# Nanobody design against a Bacillota short-chain dehydrogenase

The target is a short-chain dehydrogenase from Bacillota.

Target sequence: MAKHEFGIMQNNPASEERFDSYEPQKYNCISIDDDFIEPIMTELQSMDCYWHTLQRAEKGLAYCGITLIPPESMELFISILLLQNKEEYFQLICMANQARENKKYLIHFGI

Starting nanobody, numbered sequentially along the chain: EVQLLESGGGEVQPGGSLRLSCAASGFTFSSSFMSWYRQAPGKQREWVSVISPDSVTGYAESVKGRFTISRDNAKNTLYLQMSSLRAEDTAVYYCAKFELINGRTAIYYWGQGTLVTVKP

Modelled complex:
């Protein structure tokens, strides 16, 4: 039932910008069931991310918050998702690869 | 437009090996994620393997360690090396290109398939 939302940010976040509103439609997000995110949260902690603002560097996803995933972390994100060997990650993998190739951030909205 | 043509299927005994090929045209193969799917008679299609443009690979658990996906970007060709074949591997195998257009629409492109039969 609980779902995470992921979208490509068409404009990369500014250094002082803060993201606090739940607005997945603004970023044309895709949804993925928490059944596929919660089990890999530990693996995802190997990625450099930012929670709500580029001024808060963190590891992995903010499970109940907003995560900004930089293009520099996208190769590792893709690899972690591929390693799960599940088709359910395929849409997210393709989104992440598009973001990596266009040097864009992903925005993630937790449960 | 996008064309995918599988070949290399056939009959093989359990424990045997086959190599499937997929000739691709109508798109930039070297920048695409490519995958193999299979469909046994009366069953839903299931994912088998995926390979990224940078040759990072993934496998369904049922085939991991027995199947190897690879690509030759110079020949626009995707491969599936199958070994230690079992009866449950009997299926029509499909080459697939998946893409996400503008973050909105998932699009699959499929070949016509090649039949693999594992018989005692």
């Amino acid at each position: 039932m609980a779902k995470h939302e992921f979208g490509i940010m068409q404009n990369n976040p500014a250094s002082e910008e803060r993201f606090d509103s739940y607005e997945p439609q603004k970023y044309n997000c895709i949804s993925i069931d928490d059944d596929f995110i919660e089990p890999i949260m530990t693996e995802l902690q190997s990625m450099d991310c930012y929670w709500h603002t580029l001024q808060r560097a963190e590891k992995g996803l903010a499970y109940c918050g907003i995560t900004l995933i930089p293009p520099e972390s996208m190769e590792l994100f893709i690899s972690i998702l591929l390693l799960q060997n599940k088709e359910e990650y395929f849409q997210l993998i393709c989104m992440a690869n598009q973001a990596r190739e266009n040097k864009k951030y992903l925005i993630h909205f937790g449960i | 437009e996008v064309q995918l043509l599988e070949s290399g299927g056939g009959e093989v005994q359990p424990g045997g090996s086959l190599r499937l090929s997929c000739a691709a045209s109508g798109f930039t193969f070297s920048s695409s994620f490519m995958s193999w799917y299979r469909q046994a008679p009366g069953k839903q299609r299931e994912w088998v393997s995926v390979i990224s443009p940078d040759s990072v690979t993934g496998y369904a658990e049922s085939v991991k360690g027995r199947f190897t996906i690879s690509r030759d970007n110079a020949k626009n060709t995707l491969y599936l090396q199958m070994s230690s074949l079992r009866a449950e591997d009997t299926a029509v195998y499909y080459c697939a290109k998946f893409e996400l257009i503008n973050g909105r629409t998932a699009i699959y492109y499929w070949g016509q398939g090649t039949l693999v039969t594992v018989k005692p």

All structures and effects on binding here are computational predictions, and none has been measured.

Trial 1. Against the target, the F33→Y variant is predicted to perform worse than the starting design. F33, in the binder's CDR1, rests against target I93 and N97, whereas the tyrosine variant cannot be placed reliably on the target. The added hydroxyl may be hard to accommodate there, though no contacts are available to confirm this. The change is dropped.

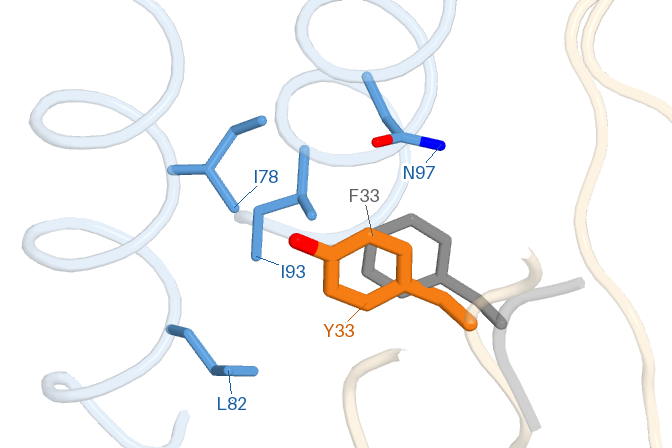
F33→Y near target I78, L82, I93 and N97, with the old side chain gray, the new one orange and target residues blue. Only one of the repeated predictions is pictured each time, with dashes for its possible hydrogen bonds; the text counts only contacts that most of the models share.

Trial 2. Introduce F33→L and what you get is a predicted improvement in binding. Leucine keeps the hydrophobic contact with target I93 and releases target N97, which now meets binder P53 and hydrogen-bonds to the backbone of binder S31. The smaller side chain may let its neighbors settle closer. This becomes the best design so far.

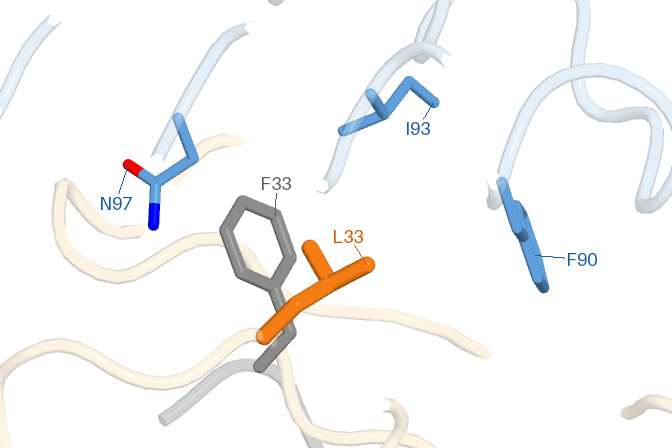
F33→L with target F90, I93 and N97.

Trial 3. Should the binder carry Y59→L, its affinity is expected to hold steady. This CDR2 residue hydrogen-bonds to target N85 through its backbone, and leucine does the same, which probably explains why the swap matters little. Y59 stays.

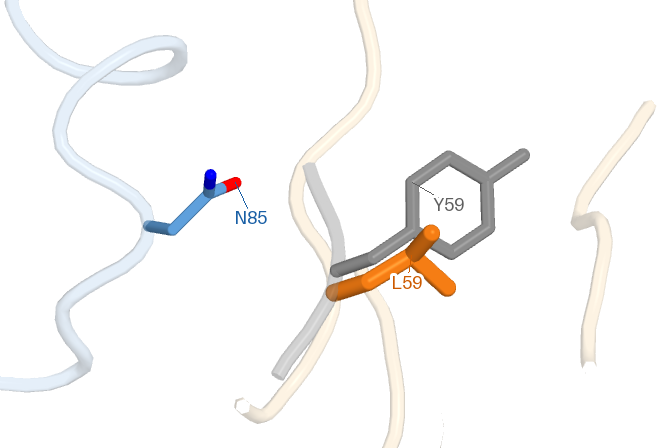
Y59→L beside target N85.

Trial 4. With P53→T, modelled binding weakens. The CDR2 proline lies against target N97, while threonine hydrogen-bonds to target N97 and R100, and binder W47 loses its contact with target E87. The new bonds may not make up for the packing and loop rigidity that proline supplies. P53 is retained.

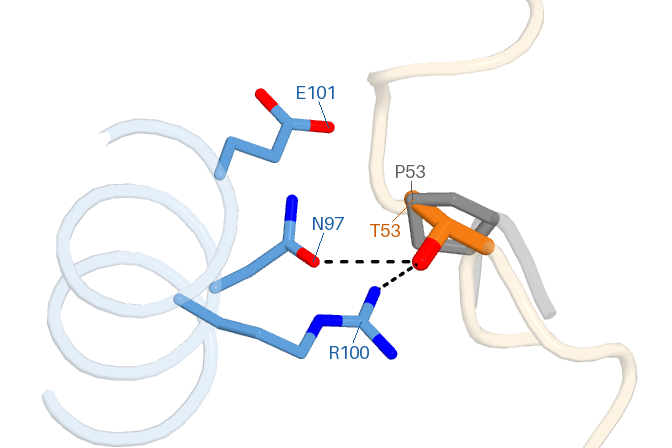
P53→T with target N97, R100 and E101.

Trial 5. The D54→F variant is predicted to perform better than the best design so far. In CDR2, the aspartate forms a salt bridge with target R100 but also sits near the like charge of target E75. Phenylalanine packs against both, and against target I78. Removing the repulsion and covering more surface apparently outweigh the lost salt bridge. F54 is carried forward.

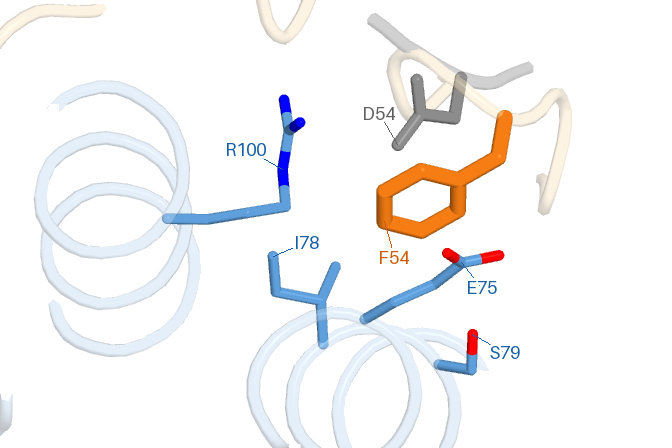
D54→F among target E75, I78, S79 and R100.

Trial 6. Introduce F54→Y and the result is a decline in computed binding. Tyrosine still lies against target E75 and R100 and adds a hydrogen bond to the arginine, but it loses target I78. The hydroxyl may draw the ring into a less favorable position or be costly to strip of water. F54 stays.

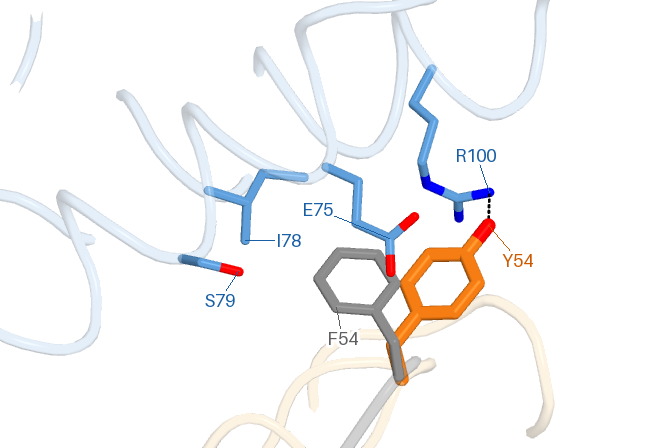
F54→Y among target E75, I78, S79 and R100.

Trial 7. Should the binder carry L33→I/V50→Y/L100→Y, its affinity is expected to fall sharply. I33 touches target N97 as well as I93. In CDR2, Y50 keeps valine's contacts with target L82 and F90 and hydrogen-bonds to the L82 backbone. In CDR3, Y100 stays on target C94 and M95 but leaves Q91 for I8 and I30, while binder R104 loses target N28. The added rings may crowd the interface, but no single change can be blamed, and none is kept.

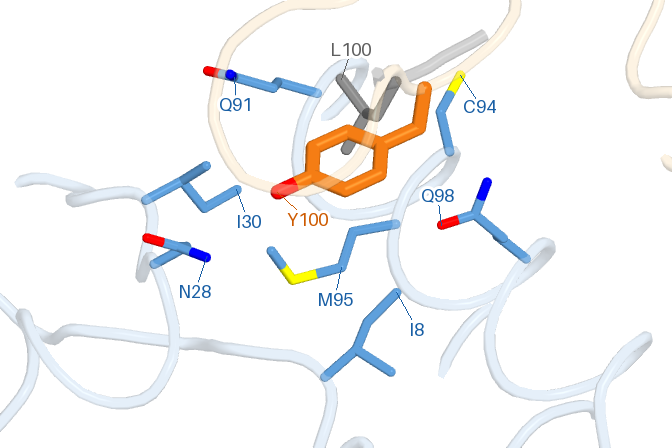
L100→Y with target I8, N28, I30, Q91, C94, M95 and Q98.

Trial 8. With G58→N, predicted binding weakens greatly. The CDR2 glycine only grazes target L82 and N85. Asparagine hydrogen-bonds to the L82 backbone and presses against N85, but binder W47 comes off target E87 and binder V50 off target F90. A side chain here plausibly wedges the neighboring surfaces apart. G58 stays.

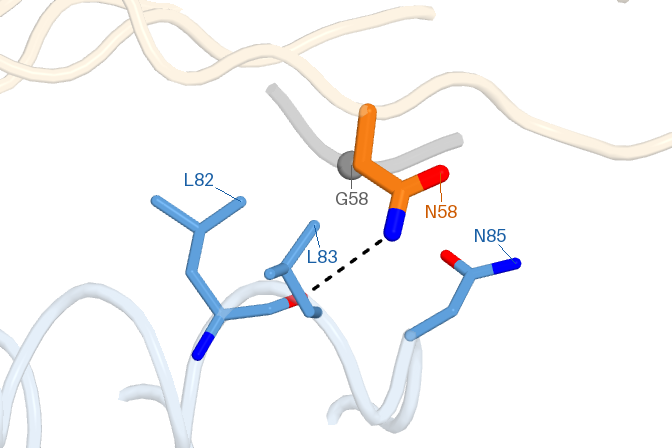
G58→N beside target L82, L83 and N85.

Trial 9. Against the target, the L100→M variant is predicted to perform on par with the best design so far. Methionine keeps the packing on target C94 and M95 and the backbone hydrogen bond to target Q98, while trading Q91 for packing against Q98. Binder N102 gains a backbone hydrogen bond to target N28. These similarly sized nonpolar side chains seem interchangeable here, and the variant is not adopted.

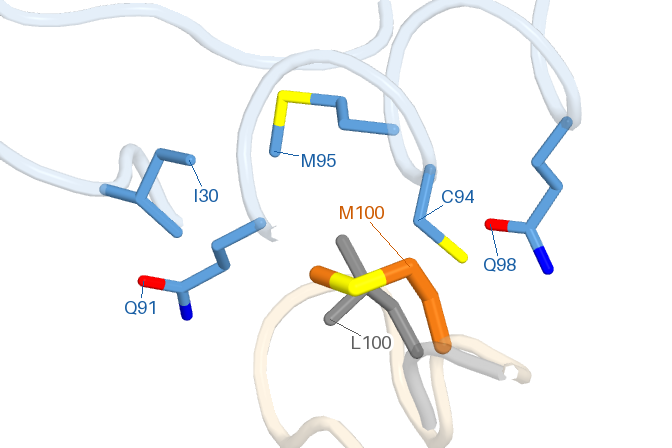
L100→M with target I30, Q91, C94, M95 and Q98.

Trial 10. Introduce S31→F/S52→I and what you get is a steep decline in predicted binding. In CDR1, S31 hydrogen-bonds to target E101 and, through its backbone, to target N97. In CDR2, S52 just brushes target I78 and L82. The variant has no dependable bound arrangement, so bulk replacing either small serine could be responsible. Both serines remain.

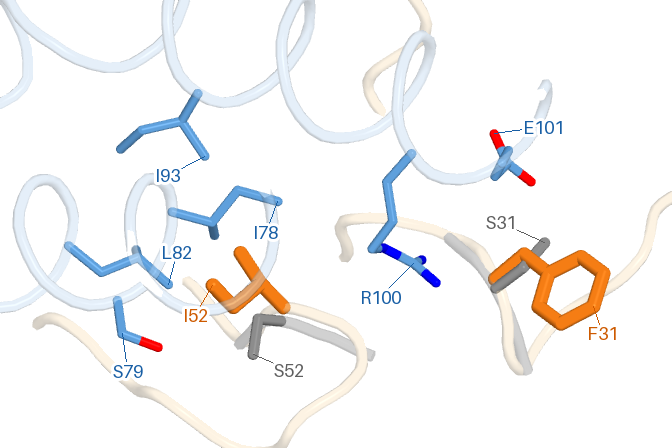
S31→F/S52→I laid onto the earlier design's pose, with target I78, S79, L82, I93, R100 and E101.

Trial 11. Should the binder carry E99→I, its computed affinity stays about the same. Glutamate and isoleucine alike make only glancing contact with target C94 and Q98, so this CDR3 side chain probably contributes little directly. The change is set aside.

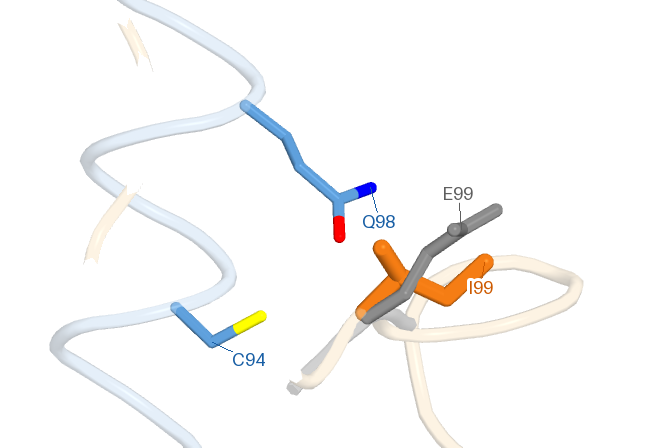
E99→I near target C94 and Q98.

Trial 12. With F98→W/L100→M, modelled binding improves. In CDR3, W98 keeps phenylalanine's contacts with target F90 and C94 but gives up Q91. M100 retains leucine's contacts and adds packing on target Q98. Binder A106 reaches target C94, while binder P53 and F54 lose target N97 and I78 respectively. Since L100→M alone is neutral, the gain likely comes from the broader tryptophan ring, by itself or together with methionine. Both changes are carried forward.

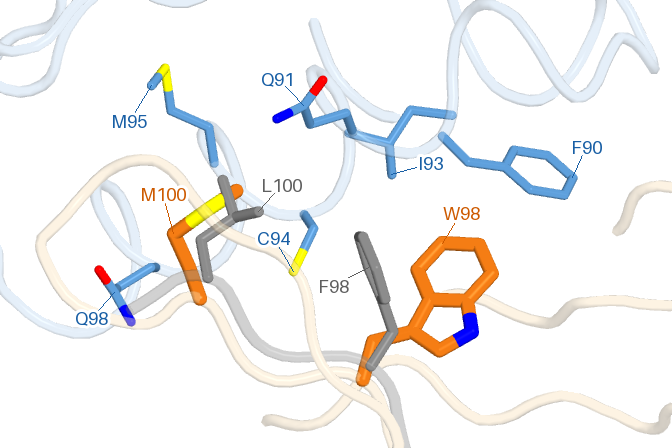
F98→W/L100→M with target F90, Q91, I93, C94, M95 and Q98.

Trial 13. The S52→I/V56→Q variant is predicted to perform far worse than the best design so far. I52 now presses on target L82. Also in CDR2, Q56 adds hydrogen bonds to target S79 but loses valine's contact with target L83. Some contacts return elsewhere, including binder F54 on target I78, but binder S31, L33 and V50 lose their links to target R100, N97 and L82 respectively. Crowding near L82 may shift the binder, though the two effects cannot be separated. Neither change is kept.

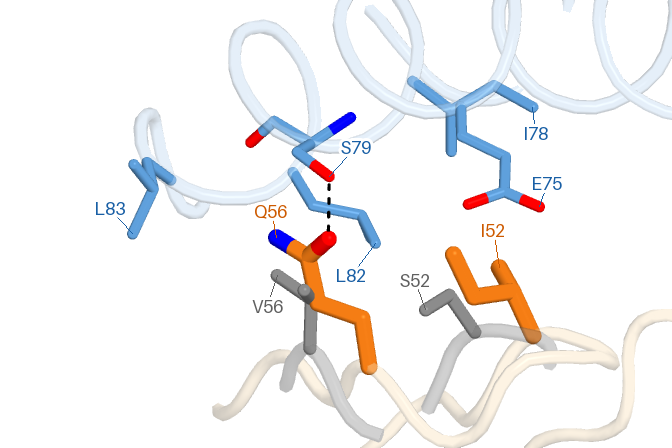
S52→I/V56→Q with target E75, I78, S79, L82 and L83.

Trial 14. Introduce T57→M/E99→D/I101→R and the result is stronger predicted binding. In CDR2, M57 skims target L82, L83 and N85, where threonine has no lasting contact. In CDR3, D99 remains marginal, and neither isoleucine nor arginine at 101 engages the target steadily. Binder R104 gains a hydrogen bond to the backbone of target C29, and binder A106 leaves target C94. These contacts do not clearly explain the gain. All three changes are carried forward.

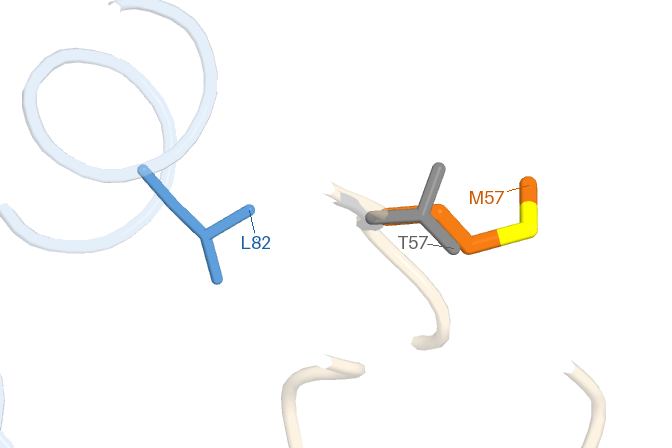
T57→M beside target L82.

Trial 15. Should the binder carry V56→Y, its affinity is expected to fall. Valine sits against target S79 and L83, whereas tyrosine keeps only S79. A compact nonpolar side chain seems to fit this helix surface better than a long ring does. V56 stays.

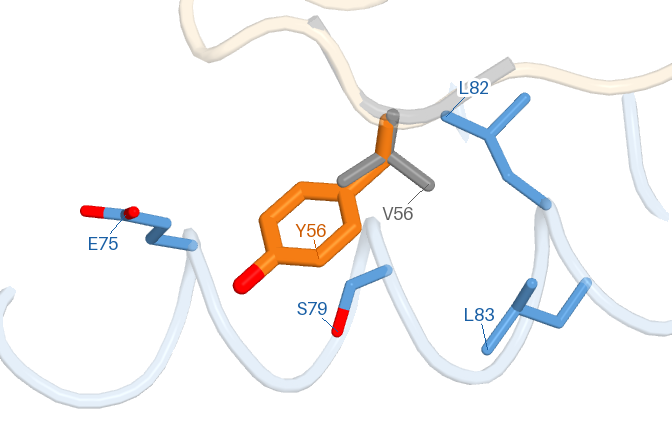
V56→Y with target E75, S79, L82 and L83.

Trial 16. With P53→F/V56→N/R104→N, computed binding weakens greatly. F53 leaves target R100 for I78, I93 and N97, and N56 exchanges target S79 and L83 for L82. In CDR3, N104 still touches target N28 but lacks arginine's hydrogen bonds to target C29 and Q91. Binder L33 and Y37 gain contacts, yet binder S31 loses its backbone bonds to target N97 and R100. Losses across several loops may add up, with no one change isolated. The variant is discarded.

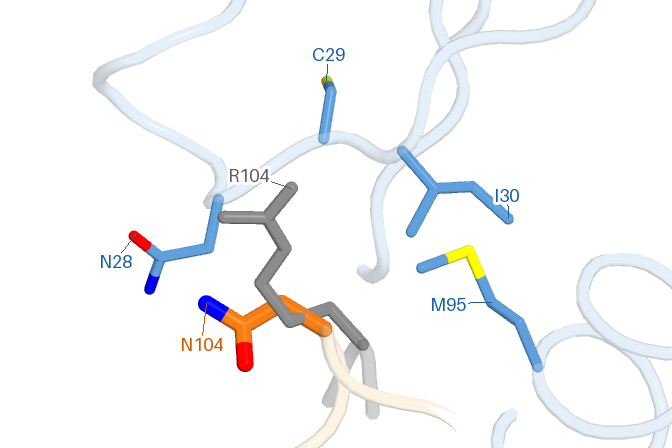
R104→N with target N28, C29, I30 and M95.

The best design overall comes from trial 14 and carries F33→L/D54→F/T57→M/F98→W/E99→D/L100→M/I101→R. It is predicted to bind far better than the starting nanobody, and its interface is modelled with confidence.

Final sequence: EVQLLESGGGEVQPGGSLRLSCAASGFTFSSSLMSWYRQAPGKQREWVSVISPFSVMGYAESVKGRFTISRDNAKNTLYLQMSSLRAEDTAVYYCAKWDMRNGRTAIYYWGQGTLVTVKP

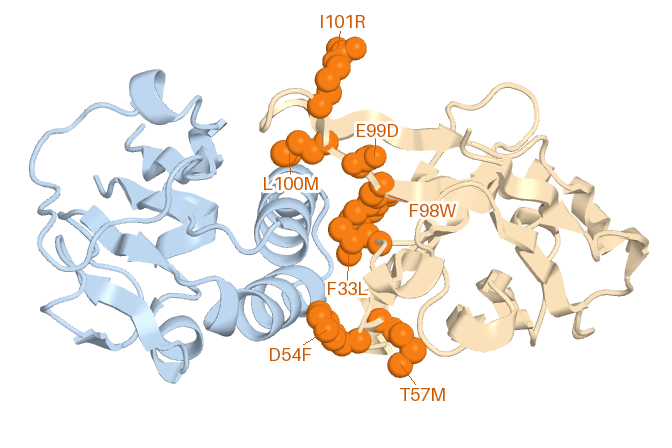
The final complex, with the target pale blue, the binder pale orange and side chains that differ from the start as orange spheres.

For this target, the predictions favor nonpolar side chains sized to its helical surface. These are leucine at binder position 33 against target I93, phenylalanine at 54 against target E75 and R100, and valine at 56 against target S79 and L83. In CDR3, they favor tryptophan at 98 on target F90 and C94, paired with methionine at 100 on target Q91, C94, M95 and Q98.

Around these positions, binder W47, V50 and P53 add packing. Binder S31 hydrogen-bonds to target N97, R100 and E101, and binder N102 and R104 hold the target loop at N28 and C29. Binder positions 59 and 99 tolerate the replacements tried.

The predictions disfavor tyrosine at binder positions 33, 54 and 56, threonine at 53 and especially asparagine in place of G58. Bulkier residues at 31, 50 and 52 are also suspect, though they are tried only in combinations. An added hydrogen bond is generally not favored when it costs existing packing.